Student: The target is a nucleic acid-binding protein, or possibly one domain of it, and the design is a 67-residue minibinder.

The target sequence is: MATTYDFPSDLLAGQEELHQVRAELSALLKRLPWSVEPLDGFSDDNGWRKVERPASPGWSADEQAEVEKLRQREHELAVFVTTHRYWSELAGPERVAARSELKHAHEVPPEETGGTS

The starting binder is: MTPKELIKLMKERYKNGPKATQDMLNDLLEMPELSDIAEDELRDFALDVAMIAGDKAMERFVEEFFQ

Co-folded model of the target and the binder:
């Protein structure tokens, strides 16, 4: 029920987009090959030491651009959120608590929790 | 190293960096007790500061520190 801080709507939207960008980036990186550059796999089995590395097709130019775009957007949003003028309206001790609350705003609906499970 | 010592380290490391990083770190150091902040919240603050500074090495260090 309590809304300790009245975040401006652009700050809330920025934090929400940052969360989504981070989720997209995480999912994308998880599905991409282990190396950006194409690399031949190799196996060195000398009988006492076995070293294997699977071949990697690398990342396509489109995949590299998509990751770079998401990283750029993540950085822009993080800067926008952390440098928002709203923070200067709060006393120092309140700013720490407010920043923490903002990071969790997407998890806790402000007042309608009828579908909360 | 304590979480407060980490914040002081980052303050020195970024003293010529983005103003937002300095402001966030100073806010944390002005807290009477960092234990008022859950460790996962403090980790997230420190990670954000490092990311804004473009400091990949510190991002990794912070993740390891708060494991």
């Amino acid at each position: 029920m309590a809304t300790t801080y009245d975040f401006p709507s652009d700050l809330l939207a920025g934090q929400e987009e940052l969360h989504q960008v981070r989720a997209e980036l995480s999912a994308l990186l998880k599905r991409l090959p282990w190396s950006v550059e194409p690399l031949d796999g190799f196996s060195d089995d000398n009988g006492w030491r076995k070293v294997e590395r699977p071949a990697s097709p690398g990342w396509s130019a489109d995949e590299q651009a998509e990751v770079e775009k998401l990283r750029q957007r993540e950085h822009e949003l993080a800067v926008f959120v952390t440098t928002h003028r709203y923070w200067s309206e709060l006393a120092g001790p309140e700013r720490v608590a407010a920043r923490s609350e903002l990071k969790h705003a997407h998890e806790v609906p402000p007042e309608e929790t009828g579908g909360t499970s | 190293m304590t979480p407060k010592e980490l914040i002081k380290l980052m303050k020195e490391r970024y003293k010529n960096g983005p103003k937002a990083t300095q402001d966030m770190l100073n806010d944390l150091l002005e807290m009477p007790e960092l234990s008022d902040i859950a460790e996962d919240e403090l980790r997230d603050f420190a990670l954000d500061v490092a990311m804004i500074a473009g400091d990949k090495a510190m991002e990794r260090f912070v993740e390891e520190f708060f494991q």

What is the site like?

Tutor: It is a helical surface where charged target residues such as Arg22, Glu74, Arg95 and Lys103 mix with histidines, threonines and small nonpolar ones such as Ala78 and Val96. All structures and effects here come from calculation, with no experiment behind them. Each round is compared with the parent, the best design so far. The starting binder has no reliably predicted placement.

Student: What does M51R do in the binder's third helix?

Tutor: It is computed to be unfavorable. Neither the methionine nor the arginine version docks convincingly, so contacts offer no explanation.

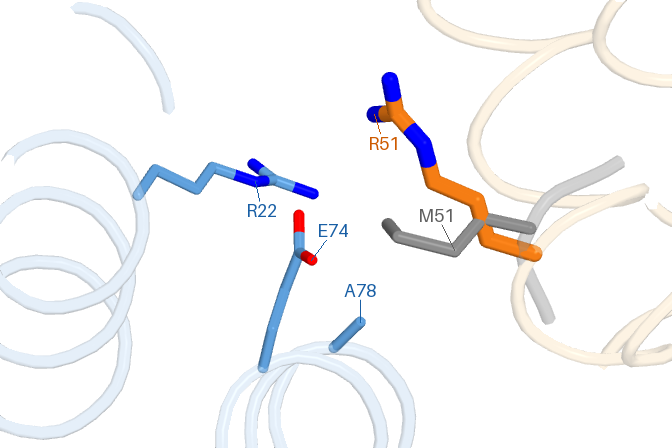
M51R near target Arg22, Glu74 and Ala78, with the old side chain gray, the new one orange and target residues blue. The close-ups each come from a single predicted structure, whose polar contacts are dashed; some don't hold up in repeat predictions, and the text doesn't count them.

Student: And D48E, in the same helix?

Tutor: It is predicted to be harmless, with no gain. Unlike the parent, this variant has a defined placement: Glu48 forms salt bridges with target Arg22 and Lys103, hydrogen bonds to Thr82 and rests against Ala78. An acid suits those positive neighbors, but the parent stays.

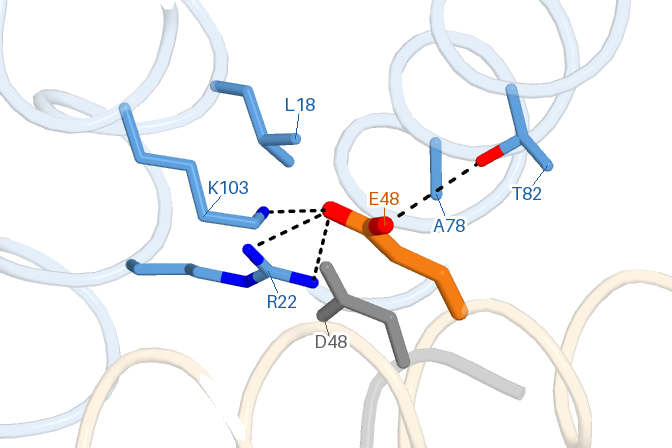
D48E with target Arg22, Ala78, Thr82 and Lys103.

Student: How does M51N fare?

Tutor: Computed binding is about level. The smaller, polar asparagine leaves the binder's placement as uncertain as before.

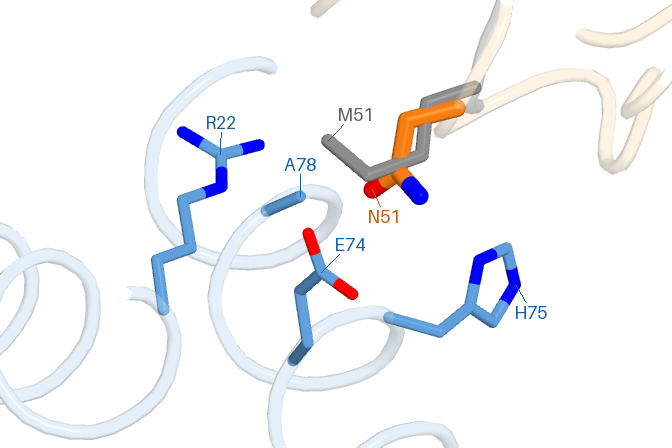
M51N with target Arg22, Glu74, His75 and Ala78.

Student: What about E30F, in the second helix?

Tutor: The predicted effect is neutral. An aromatic ring replaces an acid, but neither version settles on the target.

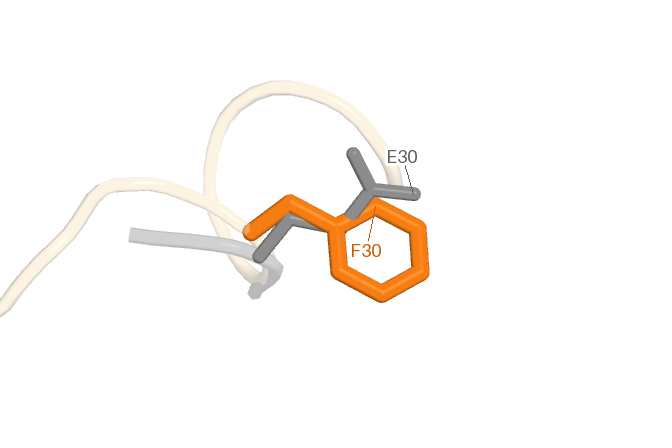
E30F, with the old binder laid onto the new pose and no target residue close enough to draw.

Student: And D27Q, in that helix too?

Tutor: The calculation disfavors it. A negative charge is removed, but with no trustworthy placement before or after, I cannot point to a lost contact.

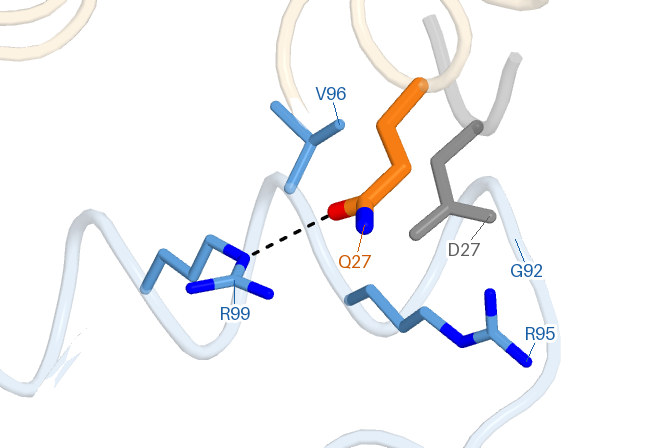
D27Q with target Gly92, Arg95, Val96 and Arg99.

Student: What happens with G54E, in the loop after the third helix?

Tutor: Computed binding goes up, and this becomes the parent. The binder now has a credible placement, with Glu54 lying against target His75. Glutamate offers a side chain where glycine has none and may also restrain the loop, though either reason is an inference.

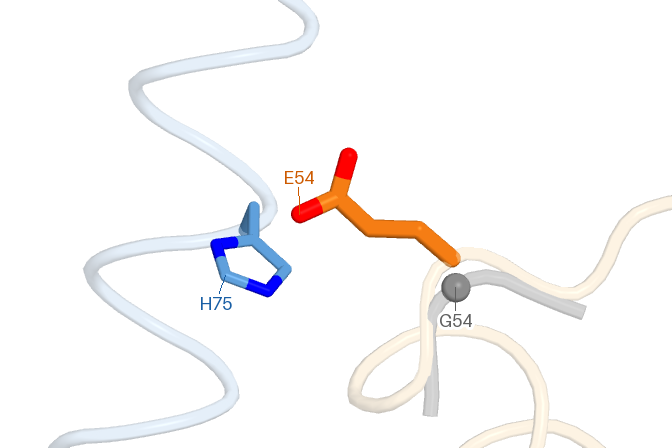
G54E with target His75.

Student: What does E41Q do in the third helix?

Tutor: It is predicted to be harmful. The parent's Glu41 hydrogen bonds to target Ser100 and His104 and leans on that histidine, whereas the variant docks unreliably. Glutamine is nearly the same size, which suggests that the charged carboxylate matters.

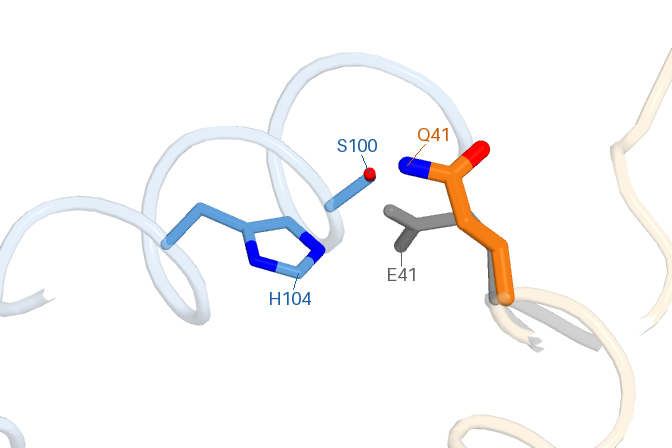
E41Q laid onto the earlier design's pose, with target Ser100 and His104.

Student: And P18F/E41D together?

Tutor: The predicted effect is strongly negative, and the placement becomes uncertain. Binder Pro18 sits in a loop without steady target contact, though a proline can shape a turn. Position 41 stays acidic but has less reach toward target Ser100 and His104. This round cannot divide the blame.

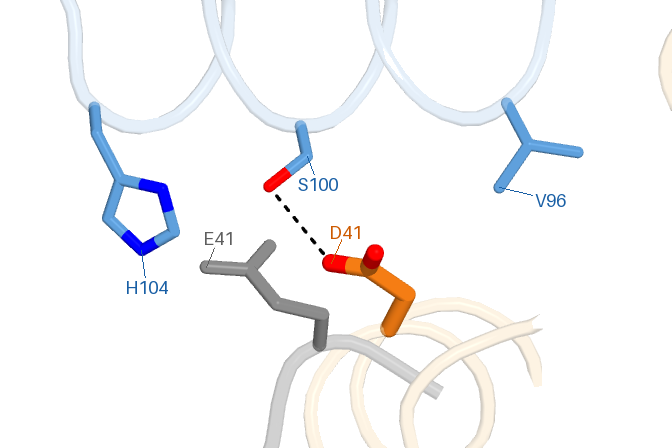
The E41D substitution of this pair, with target Val96, Ser100 and His104.

Student: What about E41G/E54Q?

Tutor: Computed binding goes down, and no dependable pose remains. Glycine removes the side chain that bonds to target Ser100 and His104, while glutamine neutralizes the one beside His75. Either could be responsible.

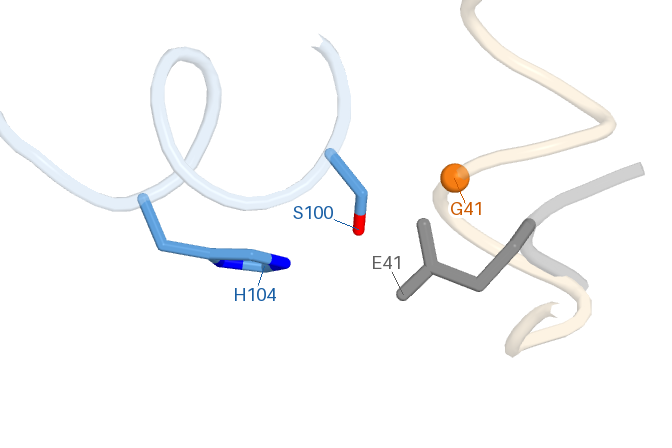
The E41G substitution of this pair, with target Ser100 and His104.

Student: How does M51E/E54R do?

Tutor: It is computed to be very unfavorable, with no clear docking. In the parent, Met51 lies against target Glu74 and Glu54 against His75. An acid at 51 might repel Glu74, but the simultaneous charge reversal at 54 prevents a firm attribution.

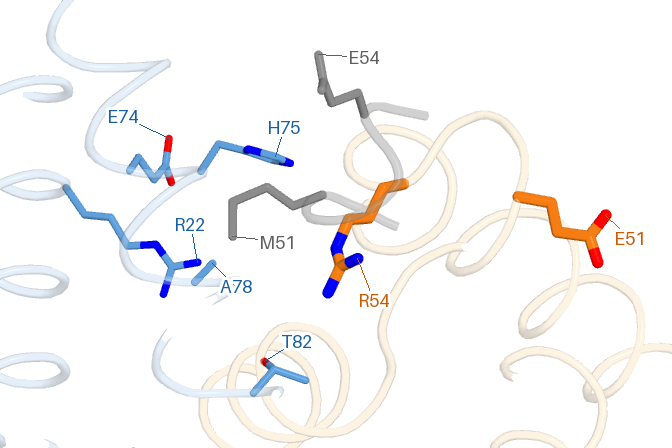
M51E/E54R laid onto the earlier design's pose, with target Arg22, Glu74, His75, Ala78 and Thr82.

Student: And M31H/F45A?

Tutor: The pair is disfavored by the calculation. The parent's loop residue Met31 touches target Val96, and Phe45 in the third helix covers Val96, Arg99, Ser100 and Lys103. The variant has no secure placement, plausibly because it gives up nonpolar packing, though the substitutions cannot be separated.

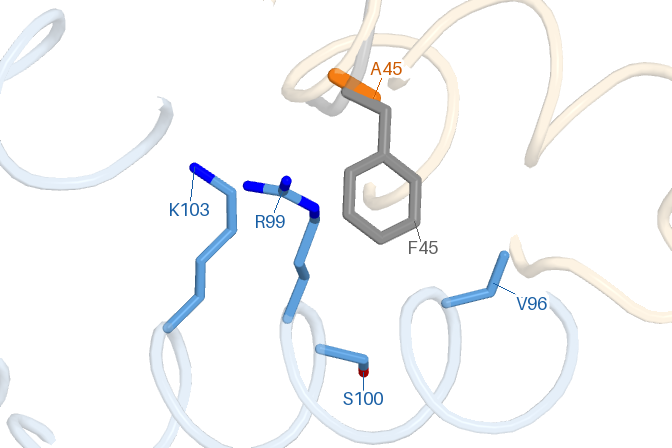
The F45A substitution of this pair, with target Val96, Arg99, Ser100 and Lys103.

Student: What does I52Y do in the third helix?

Tutor: The predicted effect is negative. Ile52 nestles against target Ala78, Val79 and Thr82, while the tyrosine version cannot be placed with confidence. A long ring with a polar tip may fit poorly against these small side chains.

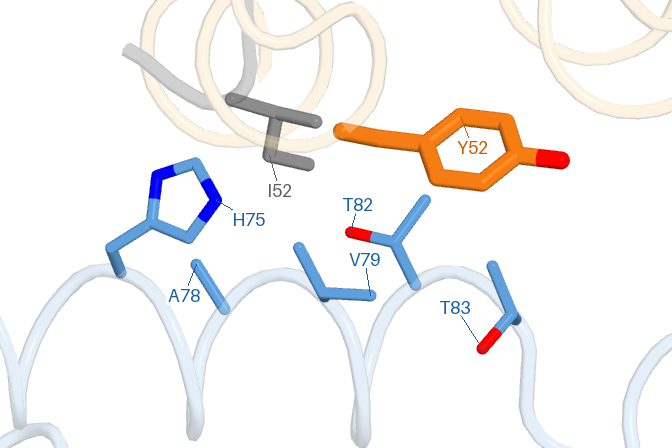
I52Y with target His75, Ala78, Val79, Thr82 and Thr83.

Student: And D27S?

Tutor: Computed binding goes down sharply, and the pose becomes doubtful. The parent's Asp27 forms a salt bridge with target Arg95 and touches Gly92. Serine and the earlier glutamine both lack the charge and both do worse, so that pairing probably matters.

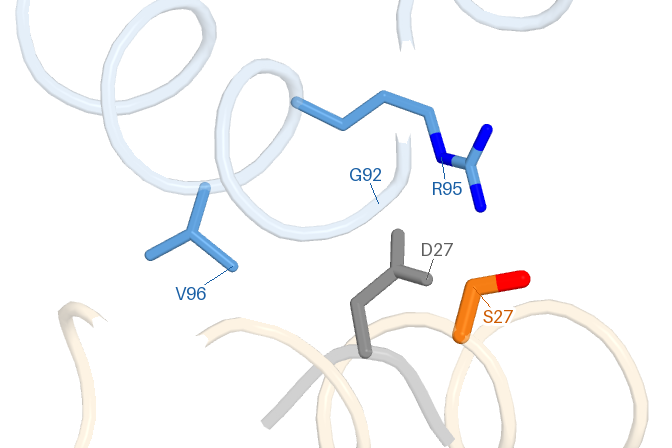
D27S laid onto the earlier design's pose, with target Gly92, Arg95 and Val96.

Student: What about E41D alone?

Tutor: It is predicted to be helpful and joins G54E in the parent. Asp41 keeps the hydrogen bonds to target Ser100 and His104 and now packs against both, so the shorter acid seems to fit more snugly. The earlier loss with P18F/E41D therefore points to P18F, alone or in combination.

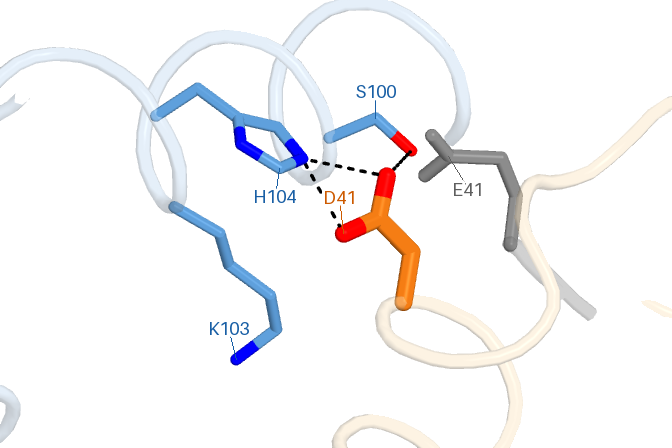
E41D with target Ser100, Lys103 and His104.

Student: How does F45Q fare?

Tutor: It is computed to be unfavorable. Phe45 lies across target Arg99, Ser100 and Lys103. Gln45 still touches Arg99 and hydrogen bonds to Ser100 and the Val96 backbone, but binder Asp41 loses its bond to Ser100, and Ile52 leaves Val79. The new polar contacts apparently cannot replace the ring's broad packing.

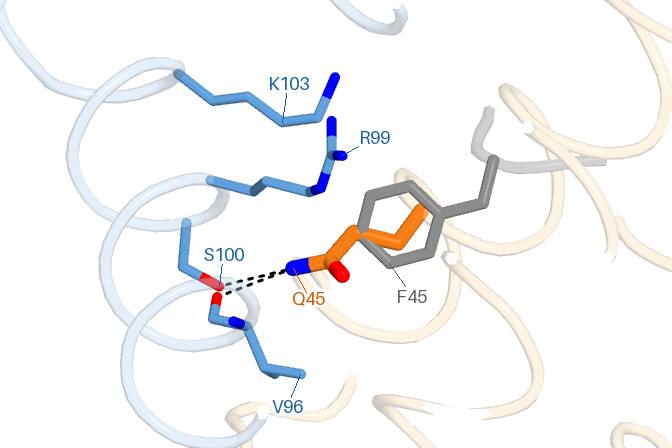
F45Q with target Val96, Arg99, Ser100 and Lys103.

Student: What happens with M51Y/E59A?

Tutor: The calculation strongly favors it, and both substitutions enter the parent. Tyr51 retains methionine's packing on target Glu74 and His75 and its backbone hydrogen bond to His75, while adding a hydrogen bond to Glu74. In the fourth helix, Glu59 only grazes His75, and Ala59 makes no lasting contact.

Elsewhere, binder Asp44 now packs against target Arg22 and Asp48 hydrogen bonds to Thr82, although Ile52 loses Val79 and Arg43 approaches the like-charged Arg22. This round alone cannot credit either substitution.

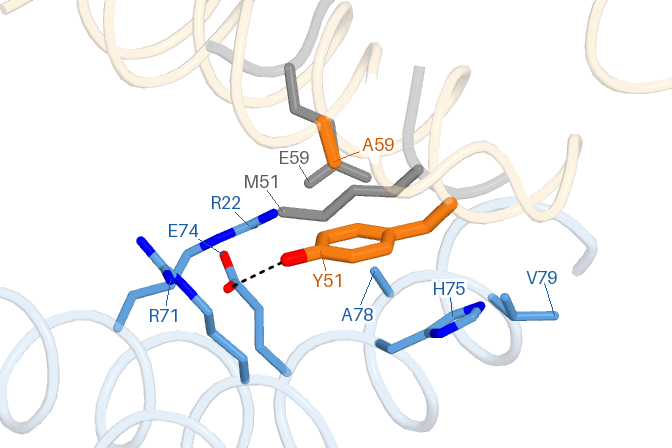
M51Y/E59A with target Arg22, Arg71, Glu74, His75, Ala78 and Val79.

Student: And A59E, which restores that glutamate?

Tutor: It is predicted to be very harmful. Neither residue holds a steady target contact, so direct contacts do not explain it. Yet the other shifts reverse: Asp44's packing on target Arg22 and Asp48's bond to Thr82 disappear, Arg43 moves away, and Ile52 regains Val79. Ala59 thus matters alongside Tyr51, perhaps by influencing how the helices sit.

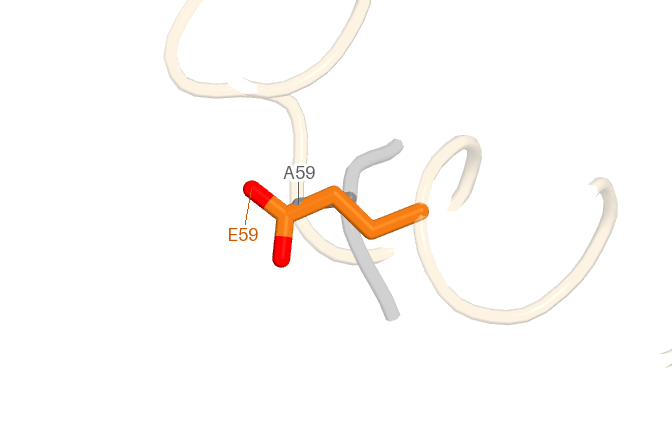
A59E, with no target residue close enough to draw.

Student: What does M24L do in the second helix?

Tutor: Computed binding is essentially unchanged, so the parent keeps methionine. Met24 touches target Thr82 and Arg99, while Leu24 reaches only Arg99. That contact with Thr82 seems dispensable.

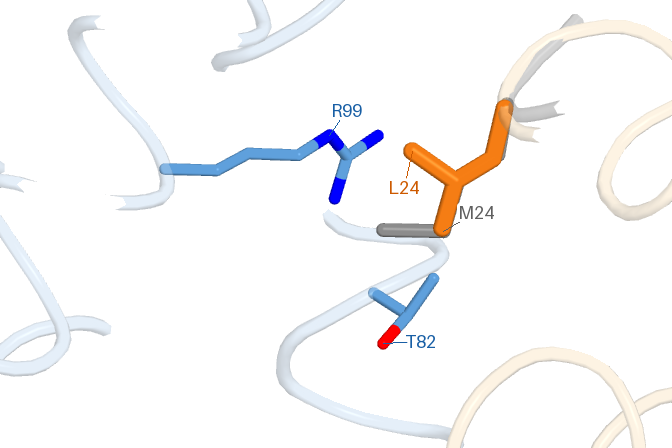
M24L with target Thr82 and Arg99.

Student: And Y51W?

Tutor: The calculation strongly disfavors it. Trp51 keeps tyrosine's hydrogen bonds and packing with target Glu74 and His75 and adds Ala78, while binder Glu54 regains His75. However, Asp44 loses both its packing and its salt bridge with target Arg22, and Arg43 also moves away. The larger ring may shift the helix, trading a valuable pairing for local contact.

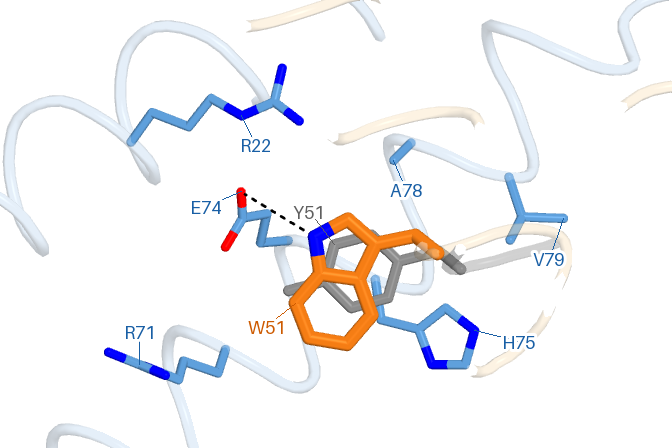
Y51W with target Arg22, Arg71, Glu74, His75, Ala78 and Val79.

Student: Which design comes out best overall?

Tutor: The one carrying E41D/M51Y/G54E/E59A, which is predicted to bind far better than the start and has a confidently modelled interface.

Its sequence is: MTPKELIKLMKERYKNGPKATQDMLNDLLEMPELSDIAEDDLRDFALDVAYIAEDKAMARFVEEFFQ

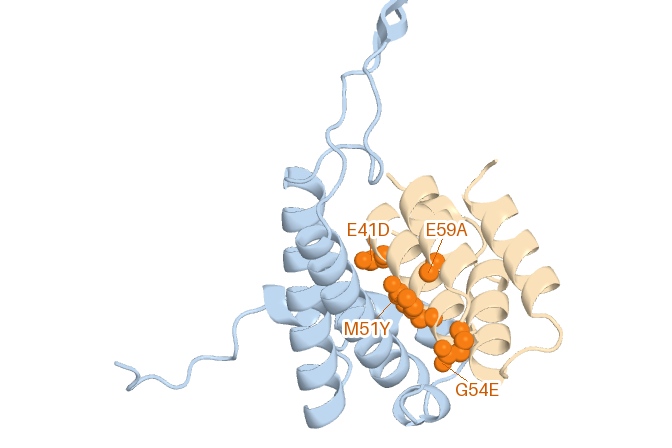
The whole final complex, with the target pale blue, the binder pale orange and side chains differing from the start as orange spheres.

Student: What does this target want from a binder?

Tutor: The predictions favor acids facing its basic and polar residues: binder Asp27 at target Arg95, Asp44 at Arg22, Asp48 at Arg22 and Lys103, and the short Asp41 at Ser100 and His104. Between these they favor fitted packing, with Phe45 across Arg99, Ser100 and Lys103, Ile52 on Thr82 and Thr83, and Tyr51 against Glu74 and His75. Binder Leu28, Met31 and Ile37 cover target Val96, and Glu63 pairs with Arg71, though none is tested alone.

They also favor Ala59 and Glu54, although neither has a steady target contact in the final model. The things to avoid are neutralizing positions 27 or 41, replacing the ring at 45, putting tryptophan at 51 or tyrosine at 52, restoring glutamate at 59, and probably disturbing Pro18.